Mutating a minibinder against a DUF664 domain-containing protein

The target is a DUF664 domain-containing protein from Propionibacteriales: MAGVKEELWAGLRAAREANLRKAEGLSEYDLRRPMTASGTNLLGVLKHLGGMECGYLGETFGRDLDRVIPGDEDWEGAADLWARPDESAGFIVDWYREACAHADATIAMLELDAPGWVGHWDEGHQATTLGAMMVRVLGEECRHGGQLDVVRELVDGTGDARDAEKDPEVRRAFVARVQAAADVFGPQQPH

The starting design is a 65-residue minibinder: MEDIIKRFRLRMRRMRRTLGRFLRLLANTEGEKSREQAKLLIRIILQSMERITKRFIKEVKEELE

All structures and binding outcomes here are computed predictions, untested by experiment.

Two binder helices meet the target. Binder R11, R14 and R55 form salt bridges with an acidic patch made of target E59, D64 and D66, while binder K33 pairs with target E111 and D113. Binder F22, L25 and L41 cover a nonpolar surface around target F61, L110 and P115. Binder R21 lies against target W117, and binder S48 hydrogen-bonds to the backbone of target G62. Each mutant is made from the best binder so far, the incumbent, and compared with it.

1. If S to A at position 48 goes ahead, the incumbent is predicted to remain by far the better binder. Alanine lacks the hydroxyl that links this second-helix position to the backbone of target G62. The mutant cannot be placed reliably on the target, which suggests that this hydrogen bond is an anchor.

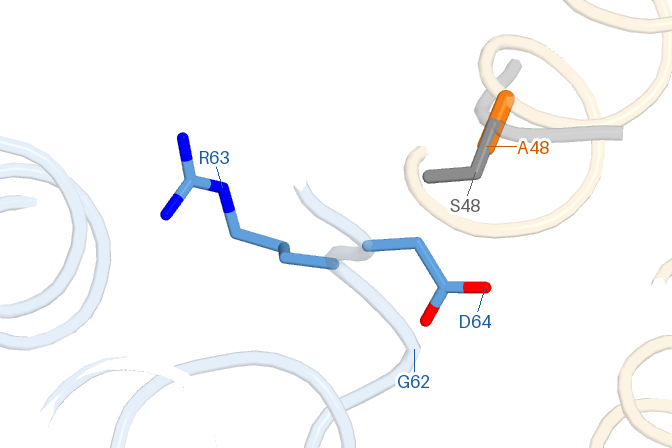
S to A at position 48 near target G62, R63 and D64, with the old side chain gray, the new one orange and target residues blue. Dashes in these pictures mark polar contacts in a single prediction; the discussion ignores those that don't recur across predictions.

2. With L to A at position 25 in place, predicted binding is far weaker than the incumbent's. This first-helix leucine rests against target P115, and without it no dependable binding arrangement emerges. Alanine is probably too short to cover the proline's nonpolar ring.

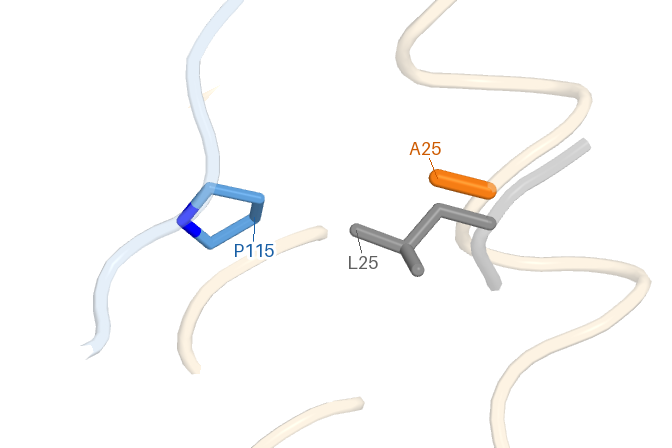
L to A at position 25, beside target P115.

3. The mutant with I to Y at position 52 is modelled as equivalent to the incumbent, which stays. On the second helix, isoleucine lies against target D64, whereas tyrosine only grazes target D66. Binder R11 loses its salt bridge to target D66, but binder S48 gains a hydrogen bond to the target D64 backbone, perhaps in compensation.

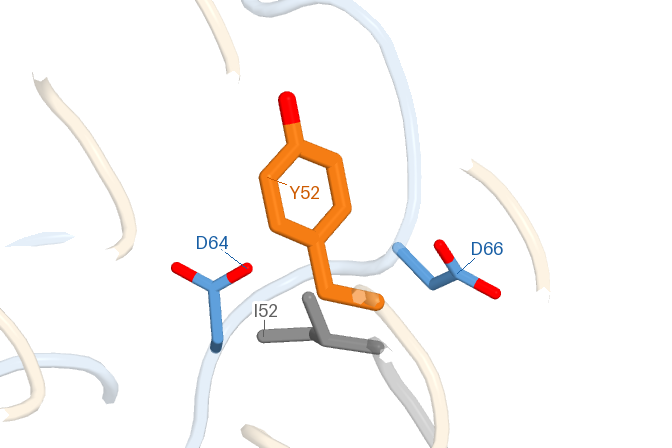
I to Y at position 52, near target D64 and D66.

4. What R to G at position 17 does is boost predicted binding, and this mutant becomes the incumbent. Neither residue at this first-helix site contacts the target steadily. Elsewhere, binder S48 gains a hydrogen bond to the target D64 backbone, and binder Q37 loses its packing against target D113. Both shifts also accompany the previous, neutral mutation, so the contacts leave the gain unexplained.

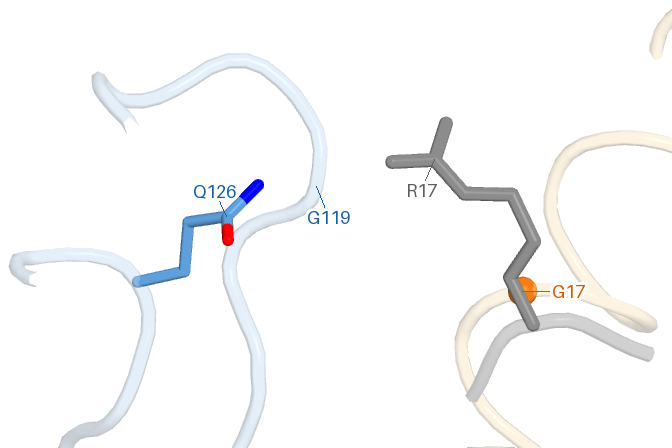
R to G at position 17, with target G119 and Q126.

5. The mutant with I to N at position 52 shows reduced computed binding and is dropped. Asparagine gives up the contact with target D64, and binder R7 leaves target V68. Since tyrosine loses that same D64 contact harmlessly, the cause may be asparagine's smaller nonpolar surface or its poor fit to a helix.

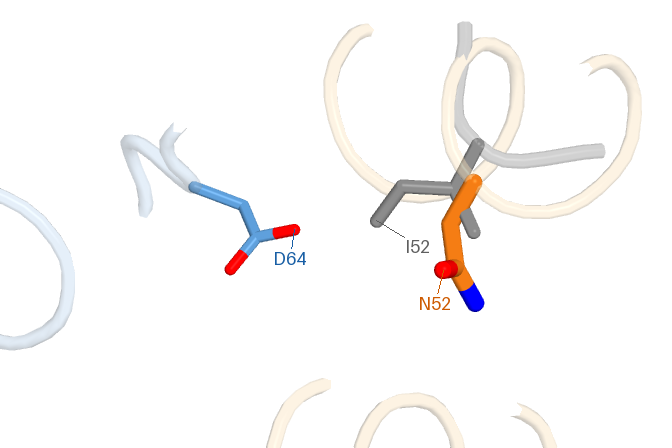
I to N at position 52, near target D64.

6. R to Y at position 21 is a large predicted gain for binding and is carried forward. From the first helix, arginine touches only target W117, while tyrosine lies against target G116, W117 and A127. Binder T18 also reaches the tryptophan. A flat aromatic ring appears to suit this strand surface well enough to outweigh losses elsewhere, including the hydrogen bond from binder Q37 to target D113.

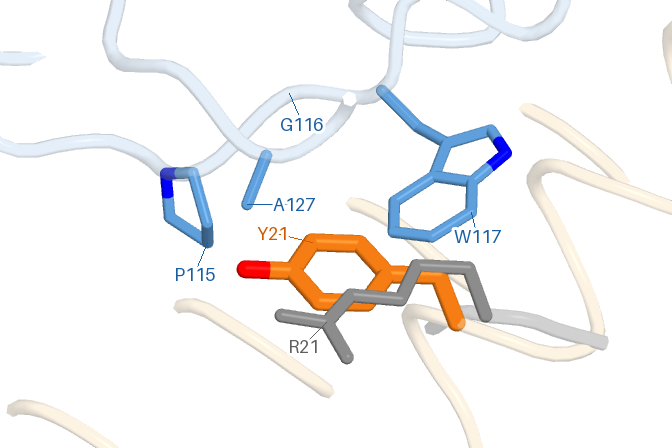
R to Y at position 21, beside target G116, W117 and A127.

7. If Y to T at position 21 is made, the incumbent is expected to stay far ahead. Threonine keeps target W117 but loses target G116 and A127, leaving the same narrow contact that arginine makes. Together, the three residues suggest that broad coverage of this surface is what counts.

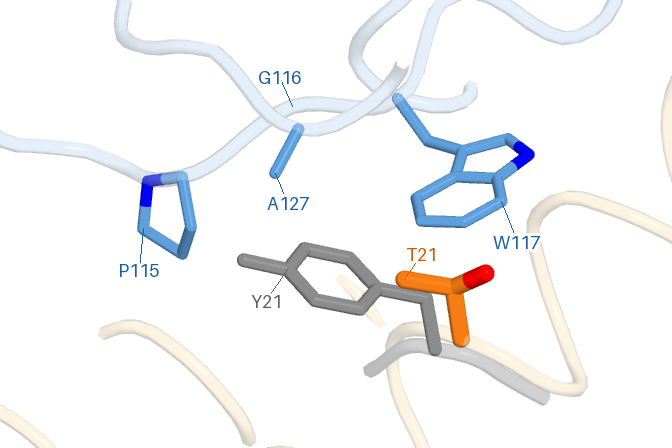
Y to T at position 21, beside target G116, W117 and A127.

8. With Q to W at position 37, modelled binding is weaker than the incumbent's. On the second helix, tryptophan keeps glutamine's contacts with target A114 and P115, adds target L110 and E111, and hydrogen-bonds to target D113. However, binder I44 parts from target M109, and binder R11 from the target R67 backbone. The bulky ring may gain its local contacts at the expense of the overall fit.

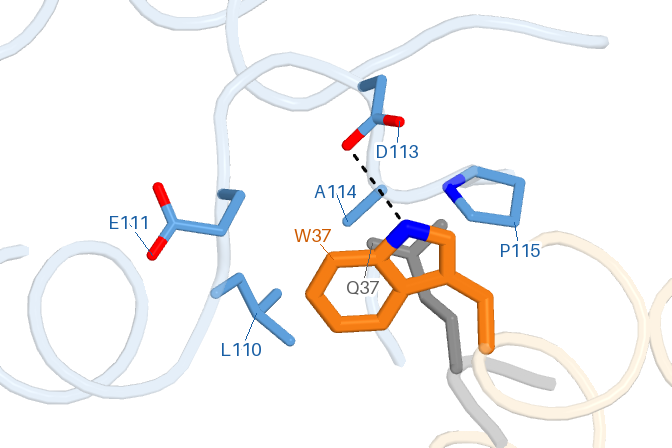
Q to W at position 37, near target L110, E111, D113, A114 and P115.

9. Set against the incumbent, the mutant with I to H at position 45 is predicted to bind equally well and is not kept. Both residues meet target G62 from the second helix, and histidine adds a hydrogen bond to its backbone. Binder R11 and I52 lose hold of target D64, which may cancel the benefit.

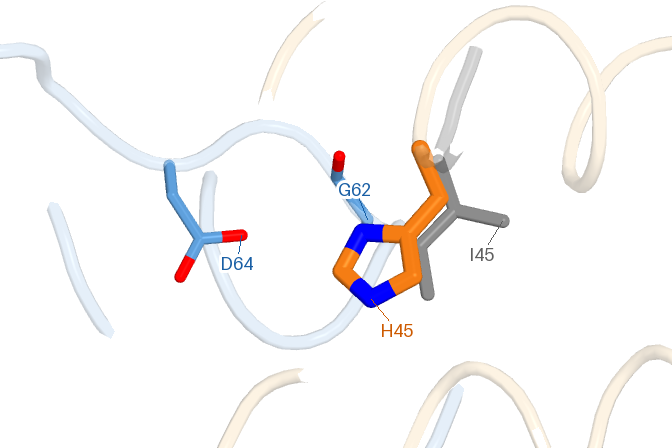
I to H at position 45, near target G62 and D64.

10. The effect of L to F at position 41 is to reduce predicted binding, so leucine stays. Phenylalanine retains this second-helix site's contacts with target L110 and P115 and adds target F61. Meanwhile, binder F22 loses target F61 and binder I44 loses target M109, suggesting that the larger ring crowds its neighbours.

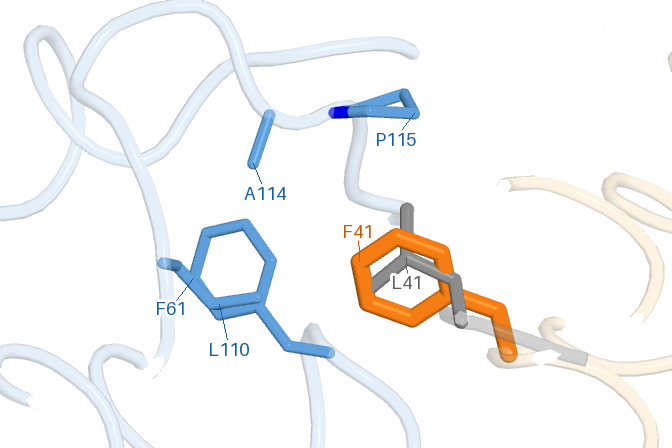
L to F at position 41, among target F61, L110 and P115.

11. The mutant with R to M at position 24 shows essentially unchanged computed binding, and the incumbent stands. This first-helix arginine only brushes target W117, and methionine makes no lasting contact, so the charge here seems to contribute little.

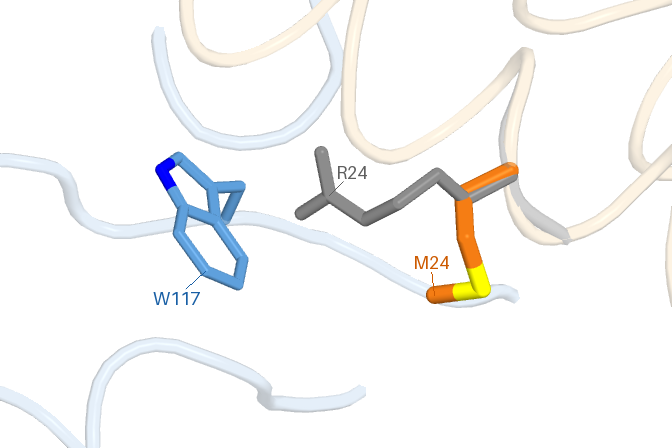
R to M at position 24, near target W117.

12. I to T at position 45 is a predicted gain for binding and gives a new incumbent. Threonine sits against target G62 just as isoleucine does. Elsewhere, binder L10 reaches target D72, binder M15 meets target D64, and binder R11 trades its bond to the target R67 backbone for a salt bridge with target D66. Because the larger polar histidine is neutral, threonine's small size may be what lets the target loop settle.

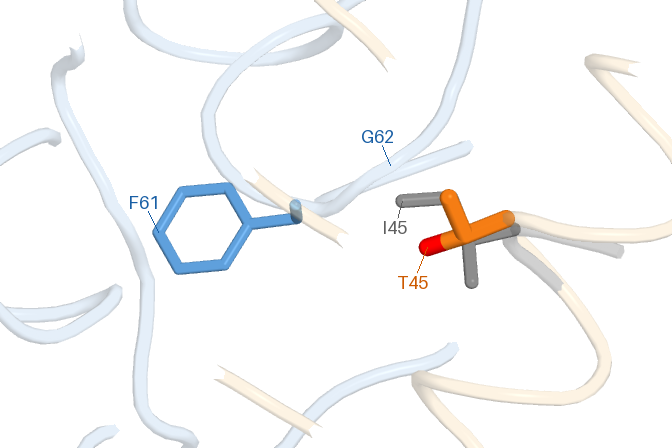
I to T at position 45, beside target F61 and G62.

13. If R to K at position 51 goes ahead, the incumbent is matched in predicted binding, so arginine stays. It skims target D64 and D66 from the second helix, while lysine keeps the charge without any steady contact. Such glancing contacts appear dispensable.

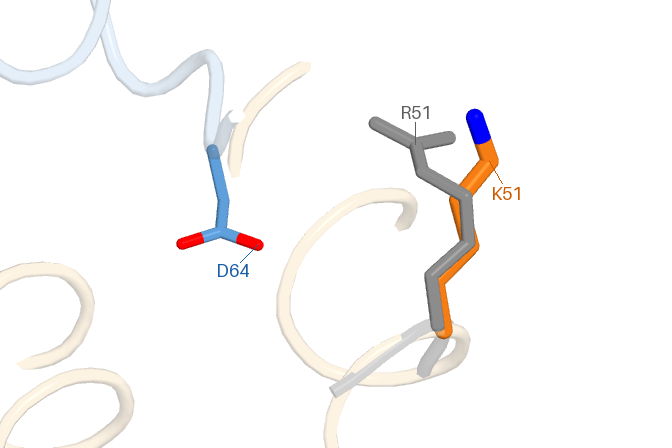
R to K at position 51, near target D64.

14. With F to V at position 22 in place, modelled binding is about the same, and the incumbent is retained. Valine loses the ring's contacts with target F61 and G116. One turn away on the first helix, binder T18 now touches target F61 and hydrogen-bonds to the backbones of target E59 and T60, plausibly making up the difference.

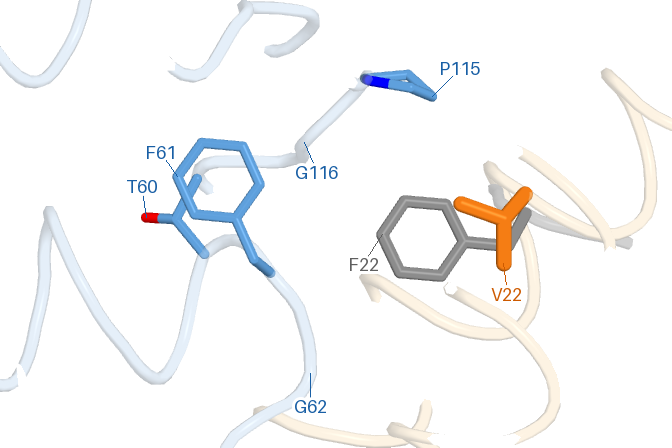
F to V at position 22, near target T60, F61 and G116.

15. The mutant with G to S at position 17 is computed to be an equivalent binder and is set aside. Glycine is now in faint contact with target W117, and serine forms a hydrogen bond to it. That bond may earn little because it replaces bonds to water.

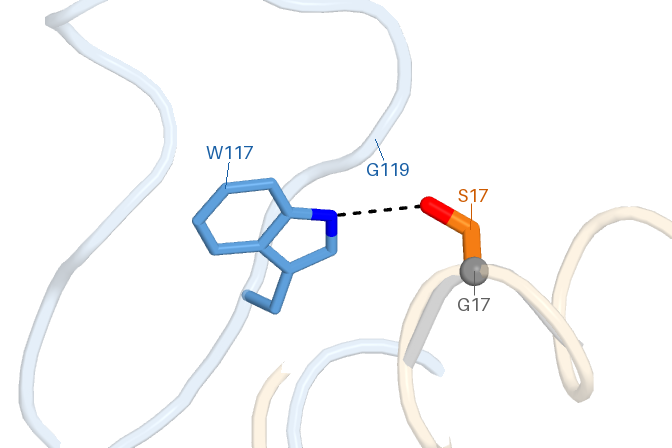
G to S at position 17, near target W117 and G119.

16. What R to M at position 11 does is lower expected binding, so arginine is kept. From the first helix it forms salt bridges with target D64 and D66, whereas uncharged methionine scarcely reaches target D64 and L65. Binder L10 and M15 also lose contacts with this target loop, suggesting that the charge helps hold it close.

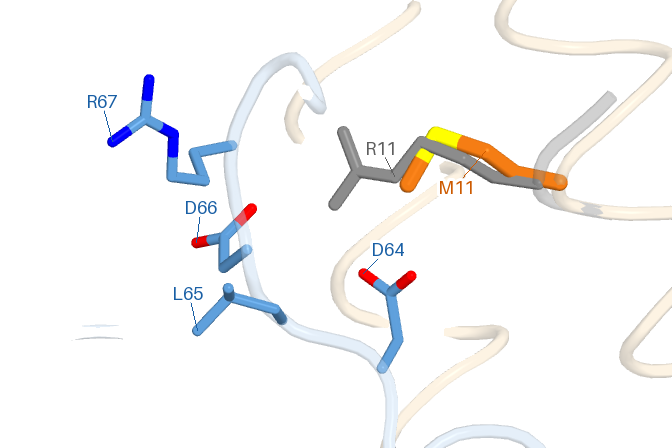
R to M at position 11, near target D64, L65 and D66.

17. The mutant with I to F at position 44 shows no real change in predicted binding and is not adopted. This second-helix site keeps target R63 and M109 and exchanges target G62 for L110. Binder T45 gains a backbone hydrogen bond with target G62, while binder R11 loses its salt bridge to target D66. These trades appear to balance.

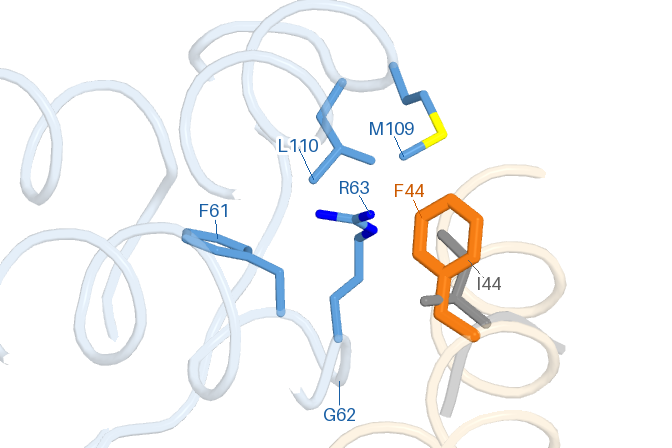
I to F at position 44, among target G62, R63, M109 and L110.

18. R to A at position 7 is predicted to be binding-neutral, leaving the incumbent in place. This first-helix arginine leans on target V68, which alanine hardly reaches. The contact may be peripheral, or offset by new packing of binder R11 against target D66 and R67.

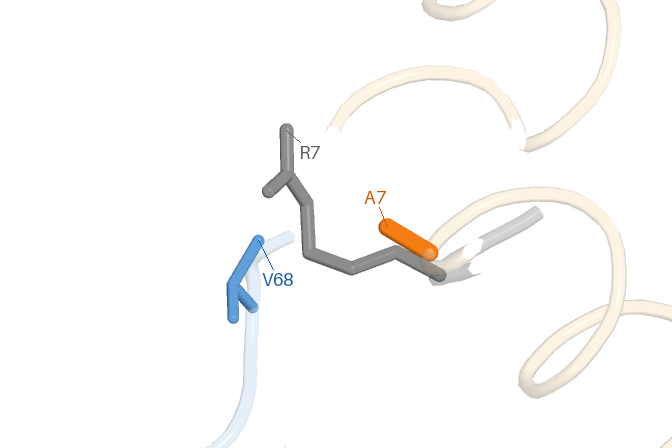
R to A at position 7, beside target V68.

The best design combines R to G at position 17, R to Y at position 21 and I to T at position 45, and is predicted to bind far better than the start: MEDIIKRFRLRMRRMRGTLGYFLRLLANTEGEKSREQAKLLIRITLQSMERITKRFIKEVKEELE

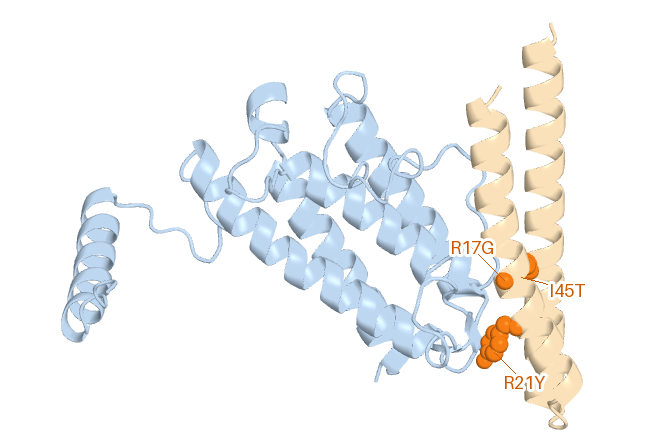
The final complex, with the target pale blue, the binder pale orange and the side chains that differ from the start as orange spheres.

Against this target, the predictions favor a binder with tyrosine at 21 to cover target G116, W117 and A127, leucine at 25 against target P115, and serine at 48 to bond with the backbone of target G62 and D64. They also favor arginine at 11 facing target D64 and D66, a compact threonine at 45, and isoleucine or tyrosine at 52. At 17 they prefer glycine or serine to arginine, for reasons that remain unclear.

Binder positions 7, 22, 24, 44 and 51 tolerate the substitutions tried. The predictions argue against shortening the side chains at 21 and 25, removing the hydroxyl at 48 or the charge at 11, and placing asparagine at 52. They also disfavor bulky aromatics at 37 and 41, even though those rings touch more of the target.